A binder for ADP-ribosylation factor-like protein 4D (Arl4D), a small GTPase, faced a problem of mixed chemistry. The site combined aromatic and aliphatic side chains, which favor burial away from water, with lysines, arginines and exposed backbone groups, which need water or a polar partner. The binder had to cover the first kind of surface while accommodating the second.

Target sequence: MGNHLTEMAPTASSFLPHFQALHVVVIGLDSAGKTSLLYRLKFKEFVQSVPTKGFNTEKIRVPLGGSRGITFQVWDVGGQEKLRPLWRSYTRRTDGLVFVVDAAEAERLEEAKVELHRISRASDNQGVPVLVLANKQDQPGALSAAEVEKRLAVRELAAATLTHVQGCSAVDGLGLQQGLERLYEMILKRKKAARGGKKRR

Starting binder, a 73-residue miniprotein: SEDEYIWELMGRAQILFHQKYQRGELDNFSSERLEELFEEIMEIIEKGGENGEDPDDVFNEVKELIHRYIREQ

All structures and outcomes described here were computed rather than measured, and real binding may differ.

The binder's first helix lay across the target's Phe55, Trp75, Leu86 and Tyr90. The following loop met the target's Lys82, and the second helix ran along the target from Lys82 to Arg93. Each mutant was made from, and compared with, the best design so far, called the reference. Substituted residues always belong to the binder, and the residues they contact belong to the target.

## Gly11Met

The first mutant changed Gly11, in the first helix, which only grazed the target's Phe55. If Gly11Met was introduced, binding was predicted to stay about the same, so the starting design remained the reference.

Met11 packed against Trp75, and the binder's Asp3 and Met42 picked up contacts with Arg93 and Arg92, respectively. However, the binder's Ile15 lost Phe55. The new side chain may simply have traded one nonpolar contact for another.

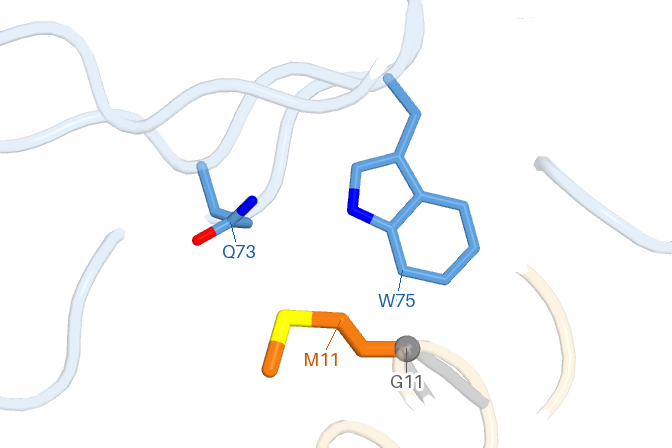
Gly11Met near the target's Gln73 and Trp75, with the old binder laid onto the new pose, the old residue in gray, the new one in orange and target residues in blue. These views use one predicted model apiece and draw its polar contacts as dashes; some don't hold up in repeat predictions, and the text doesn't count them.

## Phe38Tyr

Phe38, in the second helix, rested on Leu86, Ser89 and Tyr90. The binder with Phe38Tyr was predicted to be comparable to the reference, and the substitution was not kept.

Tyr38 touched the same residues, and the binder's Asp3 again paired with Arg93. The ring apparently did the work at this position, since the added hydroxyl found no hydrogen-bond partner on the target.

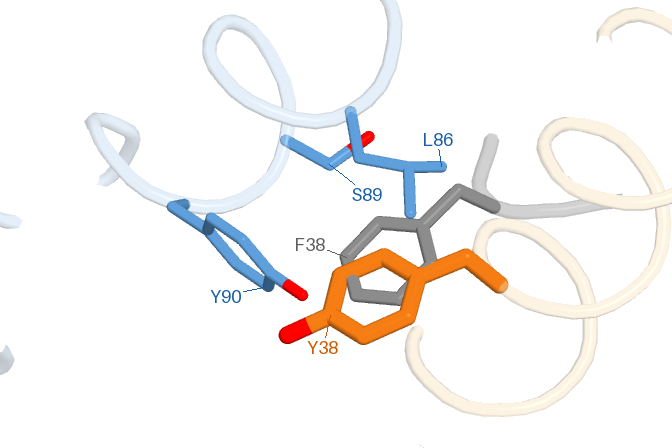
Phe38Tyr beside the target's Leu86, Ser89 and Tyr90.

## Gln14Trp

Gln14, in the first helix, held a polar amide against the aromatic Phe55, Trp75 and Tyr90. Once Gln14Trp was made, the predicted interaction was strengthened, and this mutant became the reference.

Trp14 gave up Trp75 but kept Phe55 and Tyr90, with a backbone-mediated hydrogen bond to the latter, and reached Val77, Leu83 and Leu86. Nearby, the binder's Trp7 gained Val25 and its Phe17 gained Leu83. The broad indole ring probably filled a hydrophobic hollow that glutamine had covered poorly. An Asp3 salt bridge to Arg93 also formed, but it had brought no evident benefit in the earlier mutants.

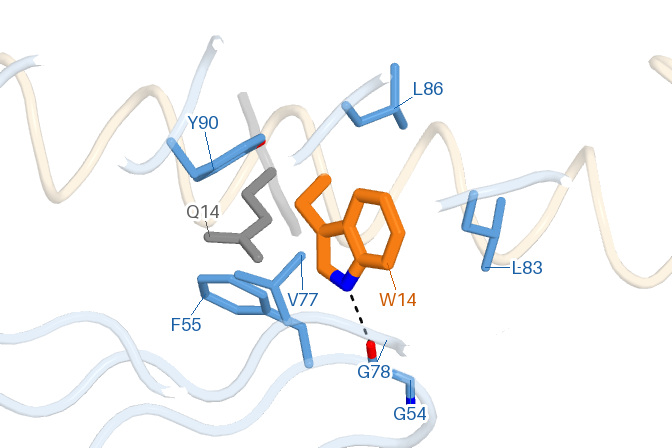
Gln14Trp among the target's Phe55, Val77, Leu83, Leu86 and Tyr90.

## His18Tyr

One helical turn farther along, His18 lay against Gly54 in a target loop. With His18Tyr introduced, binding was expected to change little, and the reference kept its histidine.

Tyr18 packed on Lys53, Gly54 and Leu83 and formed a hydrogen bond to the backbone of Lys53. The longer aromatic side chain evidently fitted, but its additional contacts gave no clear advantage in this setting.

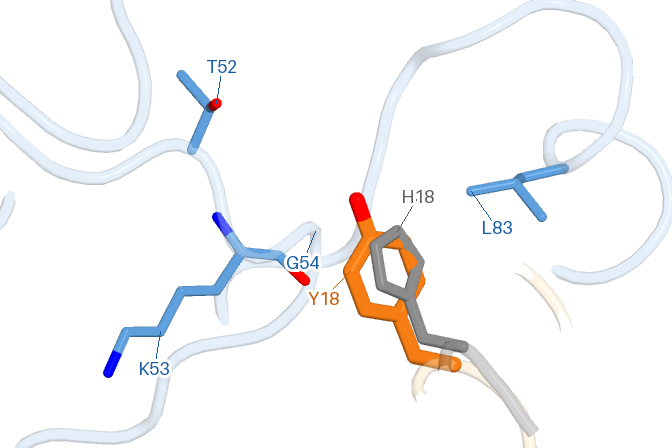
His18Tyr beside the target's Thr52, Lys53, Gly54 and Leu83.

## Phe17Met

Phe17, in the first helix, packed on Leu83 and Leu86, both of which Trp14 now also touched. The binder with Phe17Met was predicted to bind far more strongly than the reference and replaced it.

Met17 itself made no persistent contact with the target. Instead, the binder's Trp14 reached Gly78, its His18 reached Leu83, and its Tyr21 exchanged a hydrogen bond to Gln80 for packing against it. A salt bridge from the binder's Glu46 to Arg92 was lost. One plausible reading is that the rigid phenyl ring had crowded its neighbors, and that flexible methionine let them settle against the target.

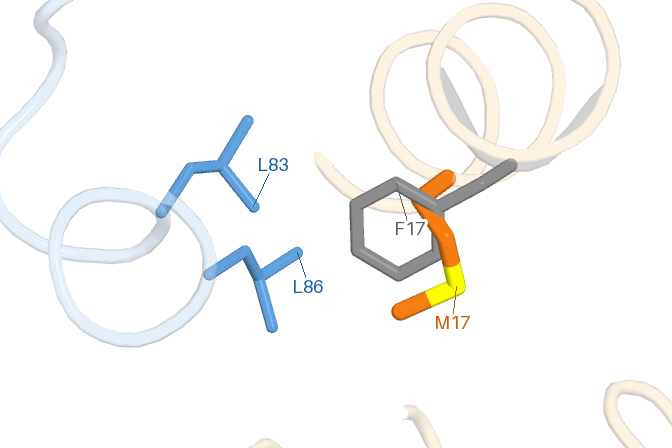
Phe17Met near the target's Leu83 and Leu86.

## Ala13Trp

Ala13, next to Trp14 in the first helix, made only glancing contact with Tyr90. Once Ala13Trp was made, the predicted interaction was severely undermined, and the mutant was discarded.

No reliable bound arrangement emerged, so new contacts could not be assigned. There may have been no room for an indole here. A residue that scarcely touches the target does not necessarily face an empty pocket.

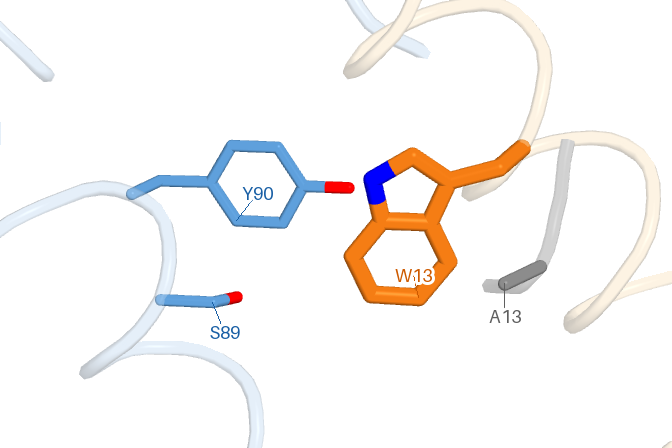
Ala13Trp near the target's Ser89 and Tyr90.

## Met10Lys

Met10, in the first helix, packed on Tyr90 and Arg93 and shared a backbone-mediated hydrogen bond with Tyr90. If Met10Lys was introduced into this reference, binding was predicted to weaken greatly, so methionine stayed.

Lys10 packed on Trp75 and Tyr90 and hydrogen-bonded to the backbone of Tyr90 and Arg92, while the binder's Glu46 regained Arg92. Against this, the binder's Trp7 lost Tyr90 and Arg93, and its Trp14 lost Gly78. In this background, the new polar bonds may not have repaid the poorer seating of the tryptophans.

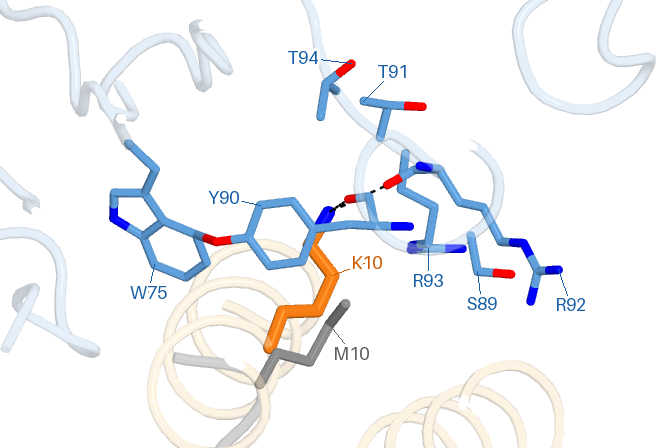
Met10Lys with the target's Trp75 and the stretch from Ser89 to Thr94.

## Tyr21Ile

Tyr21, late in the first helix, covered Gln80, Lys82 and Leu83. The binder with Tyr21Ile was a far weaker predicted binder than the reference and was set aside.

Ile21 retained Lys82 and Leu83 but no longer reached Gln80. The binder's Trp14 lost both its hydrogen bond to the Gly54 backbone and its contact with Gly78, although Glu46 again paired with Arg92. The long, flat tyrosine probably helped position this end of the helix in a way that a short, branched side chain could not.

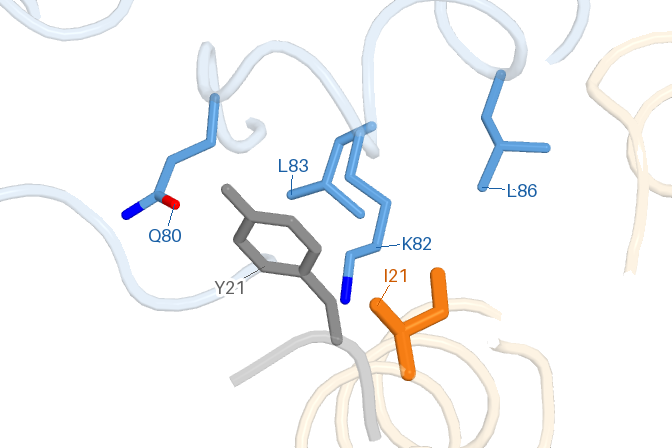
Tyr21Ile beside the target's Gln80, Lys82, Leu83 and Leu86.

## Glu46Gln

Glu46, in the second helix, formed a salt bridge with Arg93. After Glu46Gln removed the charge, the modelled interaction was largely preserved, and the reference was unchanged.

Gln46 only brushed Arg93, and the binder's Trp7 also lost contact with that arginine. The ion pair apparently contributed little, as is common at the rim of an interface, where water competes for both charges.

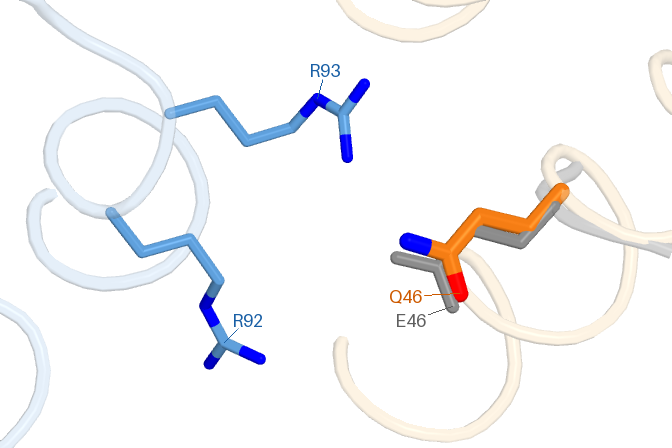
Glu46Gln near the target's Arg92 and Arg93.

## Asp27Glu

Asp27, in the loop between the helices, made a backbone hydrogen bond to Lys82. If Asp27Glu was introduced, binding was expected to remain much as before, and the substitution was not adopted.

Glu27 made the same bond. Because the contact ran through the main chain, lengthening the acidic side chain presumably had little to alter.

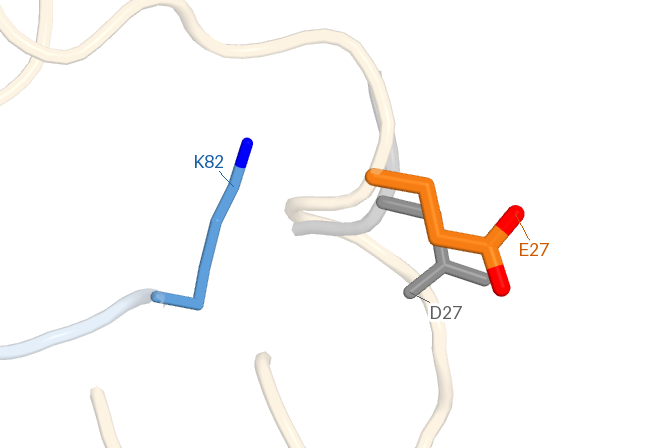
Asp27Glu beside the target's Lys82.

## Glu35Asp

Glu35, in the second helix, packed against Pro85. The binder with Glu35Asp was predicted to be far weaker than the reference, which therefore kept glutamate.

Asp35 left Pro85 and formed a salt bridge with Arg88, while the binder's distant Trp7 lost its hydrogen bond to His23. Aspartate is shorter than glutamate and less favorable in a helix, so it may have disturbed the binder's seating. The contacts alone did not explain the size of the effect.

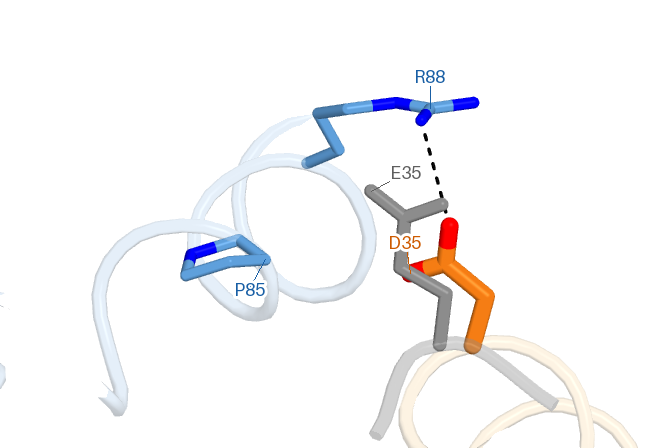
Glu35Asp near the target's Pro85 and Arg88.

## Glu35Tyr

The next mutant placed an aromatic ring at the same position, where glutamate lay on Pro85. Once Glu35Tyr was made, the predicted interaction was weakened, though less than with aspartate, and Glu35 was again retained.

Tyr35 also left Pro85, instead packing on Arg88 and hydrogen-bonding to it. Engaging that arginine was thus insufficient in either mutant. Glutamate may have offered a combination of reach, flexibility and charge that neither replacement matched.

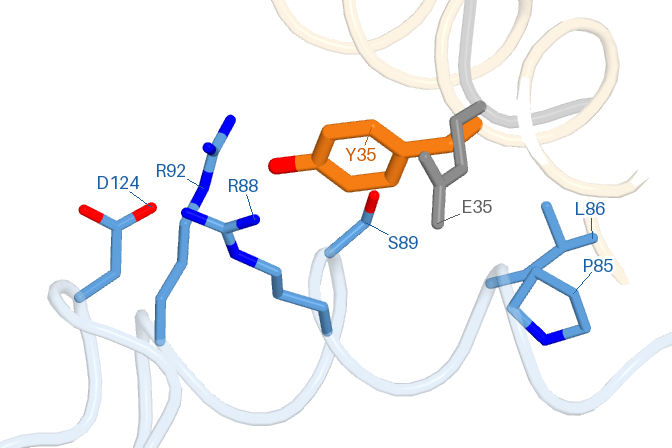
Glu35Tyr among the target's Pro85, Leu86, Arg88, Ser89, Arg92 and Asp124.

## His18Arg + Met42Phe

In the reference, His18 packed on Lys53, Gly54 and Leu83, while Met42, in the second helix, packed on Ser89 and Arg93. If His18Arg + Met42Phe was introduced, binding was predicted to fall sharply, and neither substitution was kept.

Arg18 hydrogen-bonded to the backbone of Thr52 and Lys53 and still touched Lys53 and Gly54, but it lost Leu83. Phe42 lay against Arg92 and Arg93 rather than Ser89, and the binder's Trp7 lost Arg93. Either a positive charge near the target's lysines or a rigid ring at position 42 could have been costly, but the double mutant could not distinguish them.

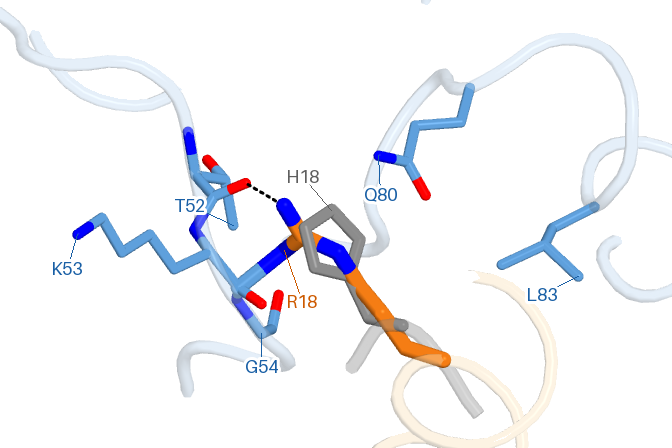
His18Arg beside the target's Thr52, Lys53, Gly54, Gln80 and Leu83.

## Met10Lys + His18Tyr

This mutant changed both Met10, which touched Tyr90 and Arg93, and His18, which touched Lys53, Gly54 and Leu83. The binder with Met10Lys + His18Tyr was predicted to be stronger than the reference and took its place.

Lys10 again bonded to the backbone of Tyr90 and Arg92 and packed on Tyr90, while Tyr18 kept the histidine's partners. The binder gained salt bridges from Glu2 to Arg93 and from Glu46 to Arg92, and its Asp3 replaced Trp7 in hydrogen-bonding to His23. Trp7 also lost Arg93, and Trp14 lost its hydrogen bond with Tyr90.

Unlike with Met10Lys alone, however, Trp7 stayed on Tyr90 and Trp14 on Gly78. Tyr18 may have steadied the helix so that lysine could bond without displacing the tryptophans. Because His18Tyr had been tested alone only before Phe17Met, the gain could not be assigned to either substitution.

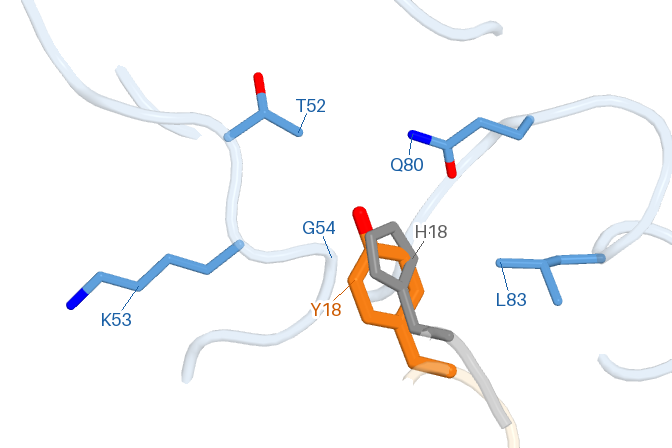
His18Tyr, as part of the double mutant, beside the target's Lys53, Gly54, Gln80 and Leu83.

## Leu26Gln + Glu43Ile

Leu26, in the loop, made a backbone hydrogen bond to Lys82, and Glu43, in the second helix, hardly touched Arg92. Once Leu26Gln + Glu43Ile was made, the predicted interaction was badly undermined, and the reference stood.

The mutant had no dependable bound arrangement. Leucine may have supported the loop's shape, or glutamate may have suited the nearby basic surface, but the cause remained unresolved.

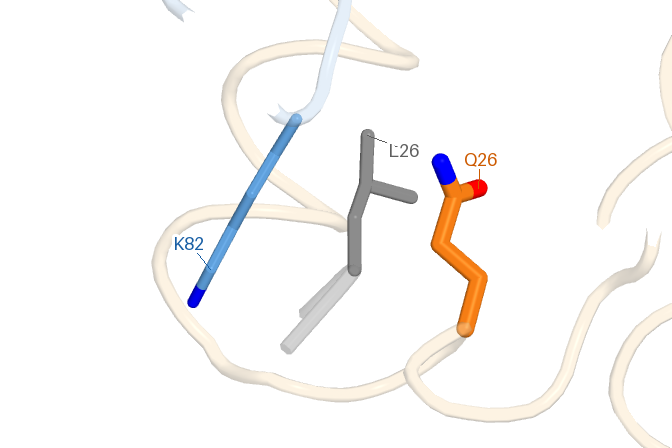
Leu26Gln near the target's Lys82.

## What the target favored

The best design overall carried Met10Lys + Gln14Trp + Phe17Met + His18Tyr. It was predicted to bind far better than the starting design, and its interface was modelled with confidence.

Final binder: SEDEYIWELKGRAWILMYQKYQRGELDNFSSERLEELFEEIMEIIEKGGENGEDPDDVFNEVKELIHRYIREQ

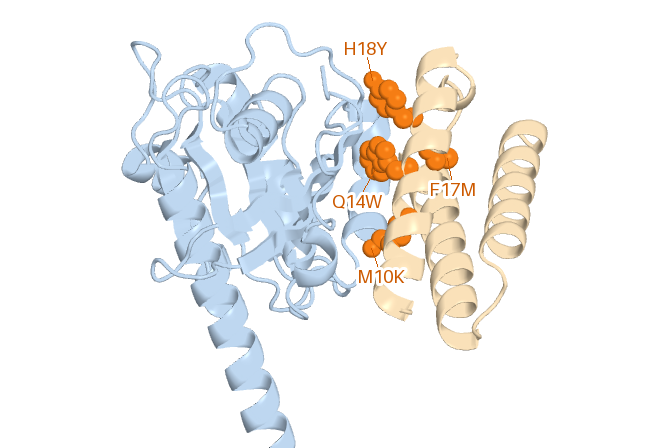
The whole final complex, with the target in pale blue, the binder in pale orange and the side chains that differ from the start as orange spheres.

The predictions favored a hydrophobic center built on tryptophan at binder position 14, which finally contacted the target's Phe55, Val77, Gly78, Leu83, Leu86, Trp87 and Tyr90. Beside it, they preferred flexible methionine to phenylalanine at 17, small alanine to tryptophan at 13, and tyrosine to isoleucine at 21. The binder's Trp7, never varied, covered the patch around Val25 and Trp75, and either phenylalanine or tyrosine served at 38, over Leu86 and Tyr90.

At the polar margin, the favored binder held the target's Lys82 through the backbone of loop residues 26, 27 and 29. It kept glutamate at 35, which in the final complex paired with Arg88, whereas the charge at 46 appeared dispensable. Lysine at 10 was favored only in company with tyrosine at 18.

The predictions argued against bulk at 13, a short branched side chain at 21, aspartate or tyrosine at 35, and the pairs His18Arg + Met42Phe and Leu26Gln + Glu43Ile. They generally favored a well-seated aromatic center over extra hydrogen bonds or salt bridges gained at its expense.